# A nanobody against an Amborella pentacotripeptide-repeat region

The surface this nanobody covered was mostly helical: a hydrophobic patch with acidic side chains at its edges and a short loop to one side. It belonged to the pentacotripeptide-repeat region of a PRORP domain-containing protein from Amborella trichopoda. All structures and outcomes here were computed, and experiments might show something different.

Target sequence: MTQEAKQVINEMLENELKPDYYIYSSLIDRLVRVEELEEAFSVKDKMVTTSIQPSAITYNMLIHGVCKKGMVKDADKLLDEMVRMGYTPDSMAYTSVIEGHCKNQNLAEAFDLLAKMKQRKVKPYVCGNL

Starting nanobody: QVQLVESGGGVVQPGRSLRLSCAASGSILHISESGWYRQAPGKQRELVASIRSYRGRTNYADSVKGRFTISRDNSKNTMYLQMNSLKPEDTAVYYCYAKIYEVLPDRDIRGEDYWGQGTQVTVSS

Structure prediction before any mutation:
Amino acid sequence: MTQEAKQVINEMLENELKPDYYIYSSLIDRLVRVEELEEAFSVKDKMVTTSIQPSAITYNMLIHGVCKKGMVKDADKLLDEMVRMGYTPDSMAYTSVIEGHCKNQNLAEAFDLLAKMKQRKVKPYVCGNL
Amino acid sequence: QVQLVESGGGVVQPGRSLRLSCAASGSILHISESGWYRQAPGKQRELVASIRSYRGRTNYADSVKGRFTISRDNSKNTMYLQMNSLKPEDTAVYYCYAKIYEVLPDRDIRGEDYWGQGTQVTVSS
């Protein structure tokens, strides 16, 4: 096998192992499921530094995880980041953060988010009004 | 195929400094927690310092606080231990470790603990 052929084969193998959006998203999902949220944030930051844009799905996974842990400040930042990246947070994302603020007695923040839902024409998710 | 390679060990006089390096190679997706353990003759392996990837939170053994500093260069997948004011009791084999997520050929993800082979640090007058 010539030296040029070995180089081509090595480059093909390295490219096949190169991380992409789906690999990073899979790792983030795993980390959120085991409640390693700080590590999940690190992986999201690495996606961005490697010029791979997190999707709305990635943001929703992170928002859900931080809300379950009561990390409402991080949830607010993620919502704002979603909008800044051009995504529209869905009703589930807003509801999760609003409920997090309510549990923390942050009623002013909850009302601010409800107003943002109306302004952005996101219909409230009403399953919590049983 | 992930490997951790230590360097920077040696023999020094008390009060001097050494810097250990640990370079990770292979199909590395993410390095989670990483750090340094040491094992002196006749003693059990003990944690020296660790660093988490998120916000770089560090943890140090009481015996090295204020003298040792752990850091990471994520662009090089390399971590460092700066050891200042070395004492004879710091004499040991130093091992780096890391929890590393890697991409496998079938594009699955494997997370494993990895250890270096160790580097000798000897502090003697």

Residues are numbered sequentially along each chain, without an antibody numbering scheme. At the start, the binder's CDR1 lay across the hydrophobic patch, CDR2 met the target around E38, F41 and S42, and CDR3 reached from the target's K18–D20 loop to R30. Each trial mutated the best design so far, called the reference.

## Trial 1: H30P

H30P replaced a CDR1 histidine that hydrogen-bonded to target E39 and packed against S42 and V43. Were it adopted, the model predicted, the target would be held more weakly. The variant could not be placed with confidence. Proline has little reach and restricts the backbone, so it may have left this site unfilled or bent the loop.

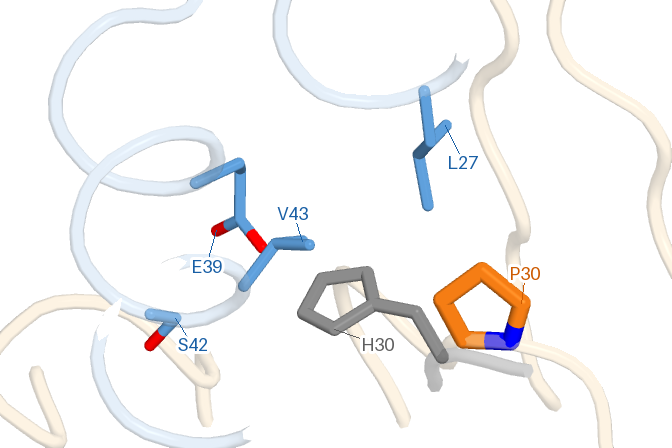
H30P laid onto the earlier design's pose near target L27, E39, S42 and V43, with the old side chain gray, the new one orange and target residues blue. Each close-up shows one of several predicted models, with close polar atoms joined by dashes; the text counts only contacts that most of the models share.

## Trial 2: L29F

L29F enlarged a CDR1 leucine nestled among target P19, I23, Y24 and L27. In models of the complex, the variant bound less favorably than the reference. No reliable pose emerged. Phenylalanine is also hydrophobic, so the likely difficulty was fitting a flat, rigid ring where a branched side chain had been.

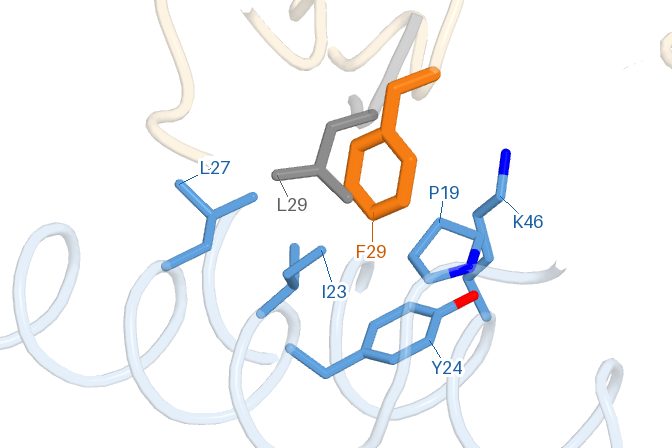
L29F with target P19, I23, Y24, L27 and K46.

## Trial 3: R107K

Binder R107, in CDR3, hydrogen-bonded to the backbone of target E16 and K18, formed a salt bridge with D20 and rested on I23. R107K was predicted to disfavor binding, and its position on the target was uncertain. Lysine keeps the charge, but its single amine probably could not span as many partners as arginine's broad guanidinium group.

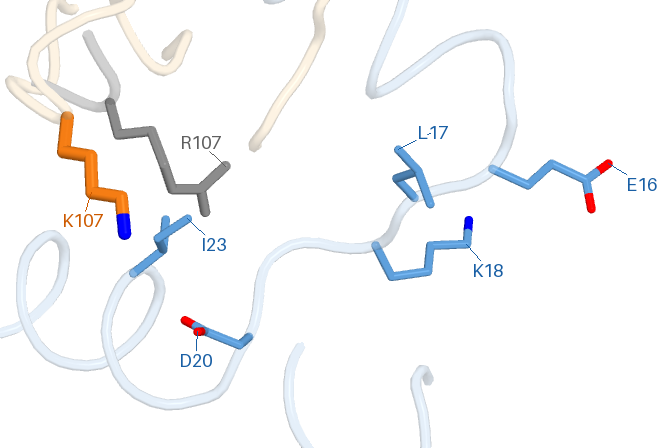
R107K with target E16, L17, K18, D20 and I23.

## Trial 4: S27V

S27V altered a CDR1 serine that lay against target L17. The variant was computed to be about as effective a binder as the reference, which stayed in place. Valine touched the same leucine and nothing new, suggesting that extra hydrophobicity had little to offer at this edge.

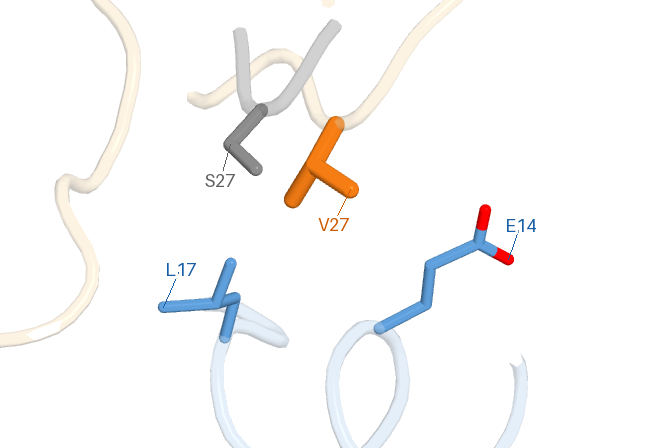
S27V with target E14 and L17.

## Trial 5: R107L

R107L put a hydrophobic side chain in place of the arginine that engaged target E16, K18, D20 and I23. The modeled complex suggested looser binding than the reference, and gave no dependable pose. Leucine can supply neither the side-chain hydrogen bonds nor the salt bridge. Together with the lysine result, this pointed to a need for arginine's shape as well as its charge.

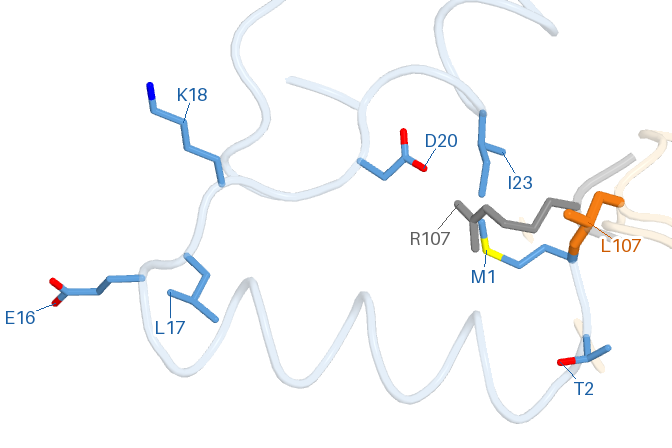
R107L with target M1, T2, E16, L17, K18, D20 and I23.

## Trial 6: H30F

H30F exchanged the histidine that contacted target E39, S42 and V43 for a nonpolar ring. In a word, the prediction was better, and this variant became the reference.

Binder F30 packed against target S42, V43 and now K46, while binder L29 gained a backbone hydrogen bond to target Y24. The histidine's bond to E39 disappeared, as did those from binder S32 to target E39 and binder S53 to target S42. Filling this site with a ring, which proline could not do from so close to the backbone, apparently mattered more than those polar contacts.

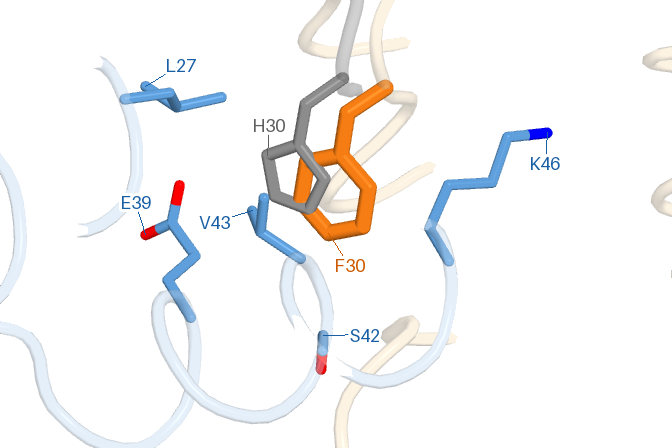
H30F with target L27, E39, S42, V43 and K46.

## Trial 7: I109P

I109P changed a CDR3 isoleucine that packed against target I23, S26 and L27 and made a backbone hydrogen bond to R30. With this mutation alone, the target was expected to be held more weakly. The model settled on no clear pose. Reduced side-chain packing may have contributed, though the cause remained uncertain.

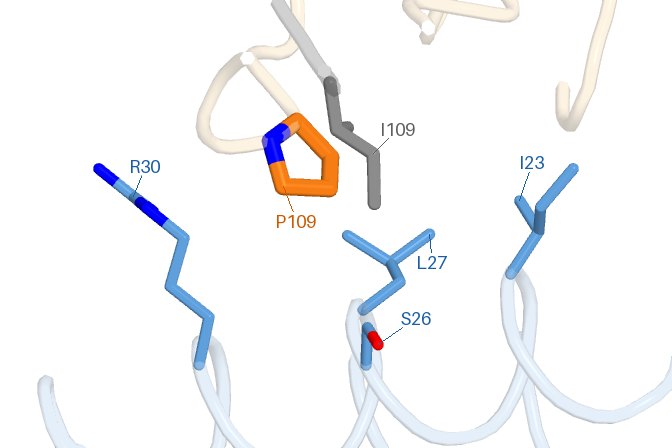
I109P with target I23, S26, L27 and R30.

## Trial 8: E33K+I109P

This trial paired the same proline, replacing the isoleucine beside target I23, S26, L27 and R30, with a charge reversal at binder E33, a CDR1 residue without steady target contact. The modeled variant bound less favorably than the reference and could not be positioned reliably. E33K did not rescue the proline, and its own effect was not isolated.

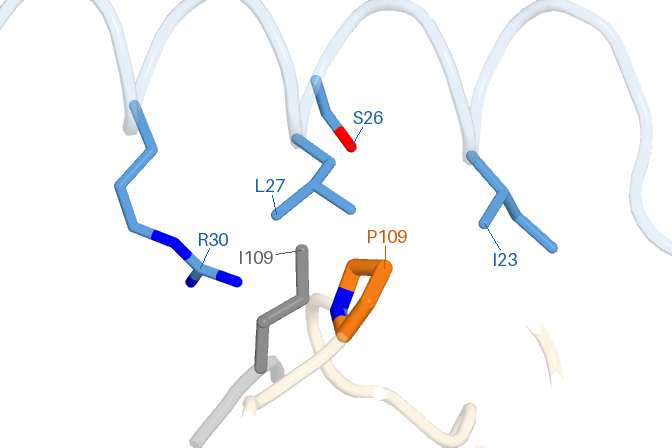
I109P, from E33K+I109P, with target I23, S26, L27 and R30.

## Trial 9: L29F

L29F was tried again, now beside binder F30. The leucine still touched target P19, I23, Y24 and L27, and also had its backbone bond to Y24. The mutation was predicted to disfavor binding strongly, with no trustworthy pose. A loss in both backgrounds supported the inference that this pocket suited leucine's size and shape.

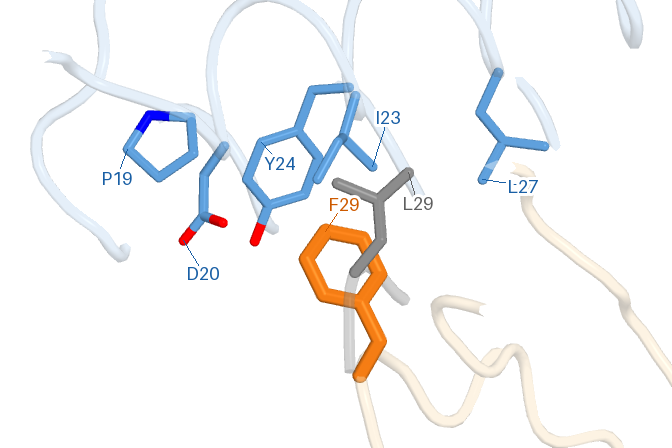
L29F with target P19, D20, I23, Y24 and L27.

## Trial 10: S34M

S34M lengthened a CDR1 serine that had no consistent contact with the target. The variant was predicted to bind about as well as the reference and was not carried forward. Methionine made no steady contact either, which probably explained the indifference. Elsewhere, binder V103 picked up packing against target I23, to no evident benefit.

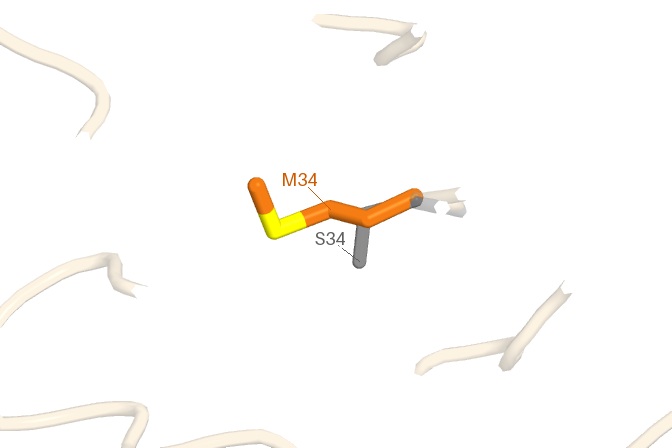
S34M, with no target residue close enough to be drawn.

## Trial 11: Y54W

Binder Y54, in CDR2, lay against target E38 and F41 and made a backbone hydrogen bond to S42. The model suggested that Y54W loosened binding relative to the reference, and left its placement in doubt. Tryptophan's larger double ring may not have fitted the space tyrosine occupied, so being aromatic did not seem sufficient.

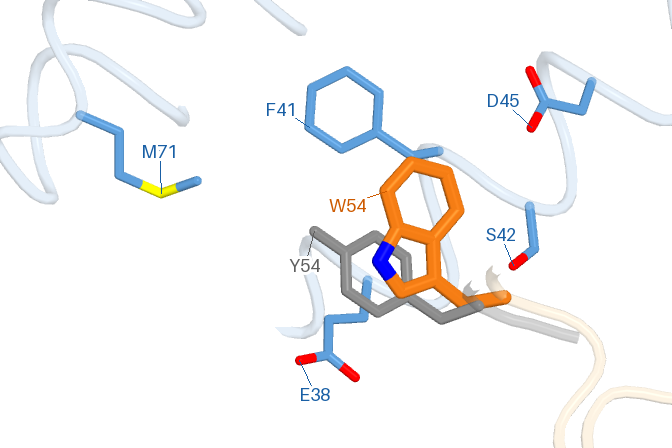
Y54W with target E38, F41, S42, D45 and M71.

## Trial 12: Y54D+Y101G

Two binder tyrosines changed together: Y54, which contacted target E38, F41 and S42, and Y101 in CDR3, which packed on target L27 and hydrogen-bonded to E39. The predicted verdict was worse, and no convincing pose was found. Aspartate would put a negative charge near target E38, while glycine would remove a whole side chain from the interface. Either or both could have been responsible.

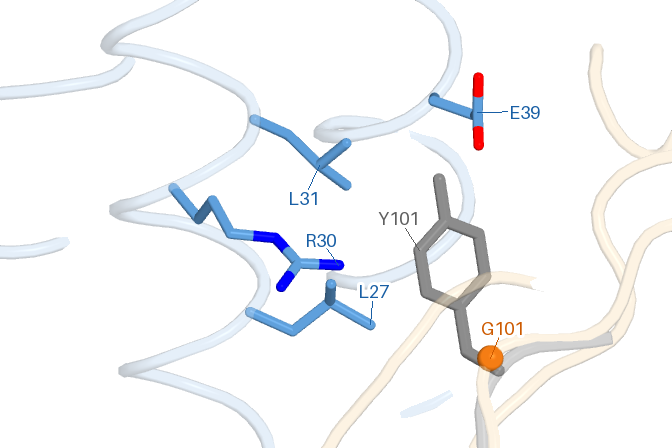
Y101G, from Y54D+Y101G, laid onto the earlier design's pose near target L27, R30, L31 and E39.

## Trial 13: R55H+I109P

Binder R55, in CDR2, only grazed target D74, while binder I109 contacted target I23, S26, L27 and R30. With R55H+I109P in place, the target was expected to be held more tightly. Both mutations entered the reference.

Binder H55 packed against target F41 and hydrogen-bonded to D74. Its neighbor Y54 gained packing on target M71 and D74, plus a hydrogen bond to D74. Binder P109 kept the backbone bond to target R30 but lost the isoleucine's packing. Binder L29 also lost contact with target P19 and L27, and binder R107 lost its bond to the target E16 backbone.

Since I109P alone had fared worse on the same reference, R55H evidently made the difference, perhaps because a compact ring let CDR2 settle against F41 and D74. R55H was never tried alone, so whether the proline helped or was merely tolerated stayed unknown.

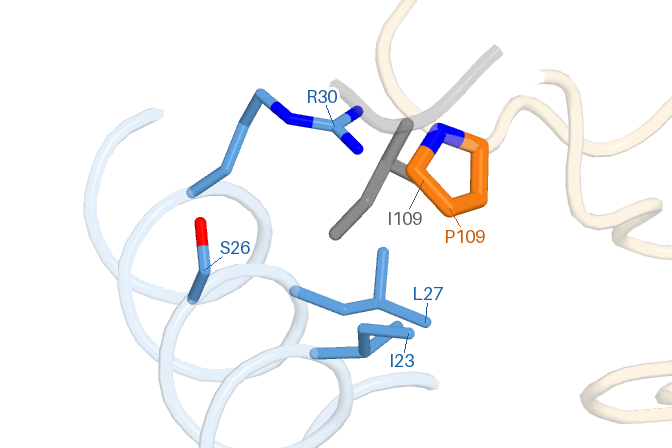
I109P, from R55H+I109P, with target I23, S26, L27 and R30.

## Trial 14: D108W

D108W replaced a CDR3 aspartate that made only a glancing contact with target R30. In the modeled complex, the variant bound far less favorably than the reference, and its pose was unresolved. So light a contact hardly explained so large a loss. Tryptophan may have crowded the loop between binder R107 and P109, besides removing a charge complementary to target R30.

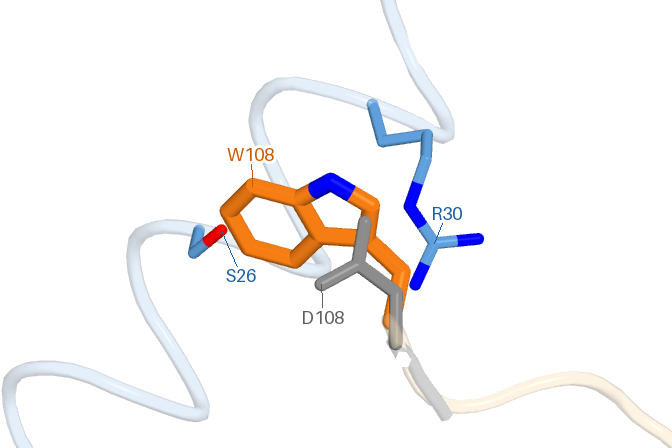
D108W laid onto the earlier design's pose near target S26 and R30.

## Trial 15: R57I

R57I changed a CDR2 arginine that had no steady contact with the target. The mutation was predicted to favor binding and was carried into the reference. Isoleucine made no lasting contact either, so the contacts did not explain the gain. An indirect effect on the loop's shape was possible.

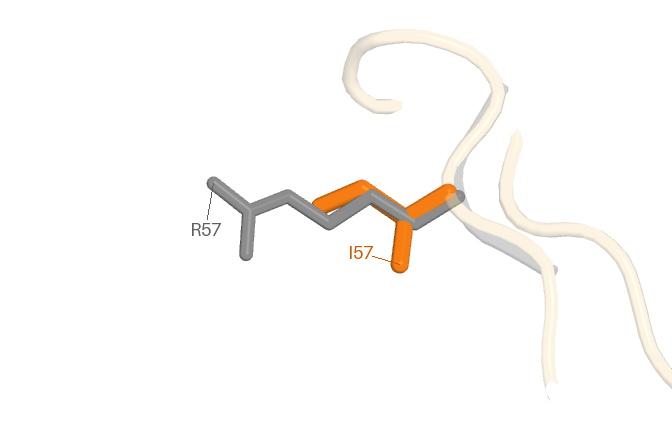
R57I, with no target residue close enough to be drawn.

## Trial 16: G111L

G111L added a side chain at a CDR3 glycine that had no regular contact with the target. The variant was computed to be a stronger binder than the reference and replaced it.

Binder L111 only brushed target E39. Elsewhere, binder L29 regained target P19 and binder V103 packed against target L17 and I23, while binder K99 lost a salt bridge to target E39. Replacing a flexible glycine may have steadied CDR3 and improved packing away from the mutation.

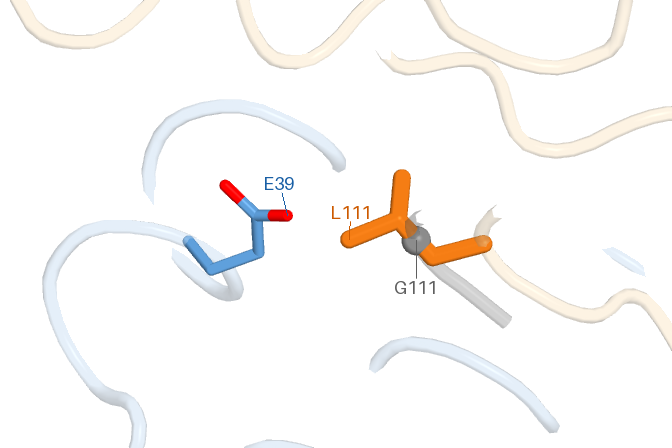
G111L with target E39.

## The final design

The best design overall carried H30F, R55H, R57I, I109P and G111L. It was predicted to bind far better than the starting nanobody, and its interface was modeled with confidence.

Final nanobody: QVQLVESGGGVVQPGRSLRLSCAASGSILFISESGWYRQAPGKQRELVASIRSYHGITNYADSVKGRFTISRDNSKNTMYLQMNSLKPEDTAVYYCYAKIYEVLPDRDPRLEDYWGQGTQVTVSS

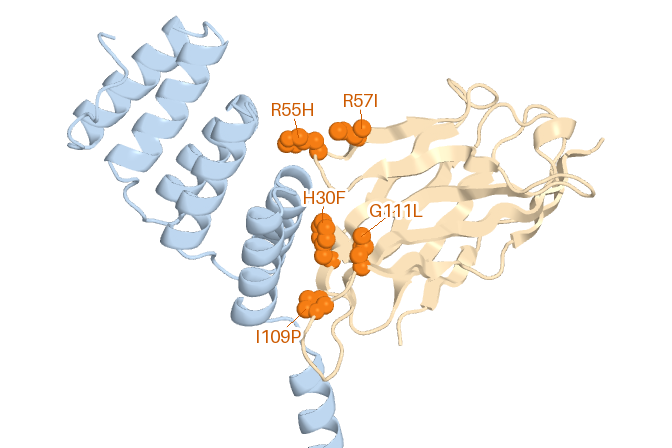
The whole final complex, with the target pale blue, the binder pale orange and side chains that differ from the start as orange spheres.

## What this target wants from a binder

The predictions favored well-fitted hydrophobic side chains in CDR1: leucine at binder position 29 against target P19, I23 and Y24, and phenylalanine at 30 across target E39, S42, V43 and K46. In CDR2, they favored tyrosine at 54 and, alongside P109, histidine at 55, both packing on target F41 and hydrogen-bonding to D74.

In CDR3, they favored arginine at 107 for target D20 and the nearby backbone, and aspartate at 108, which formed a salt bridge with target R30 in the final model. Binder Y101, V103 and P109 covered target L17, I23 and L27, although their separate contributions were not established. Binder I57 and L111 were favored despite little or no direct contact, while the mutations at 27 and 34 made little difference.

The predictions argued against bulkier rings at binder positions 29 and 54, tryptophan at 108, proline at 30, lysine or leucine at 107, and replacing both tyrosines with Y54D+Y101G. Proline at 109 was favored only in the company of H55.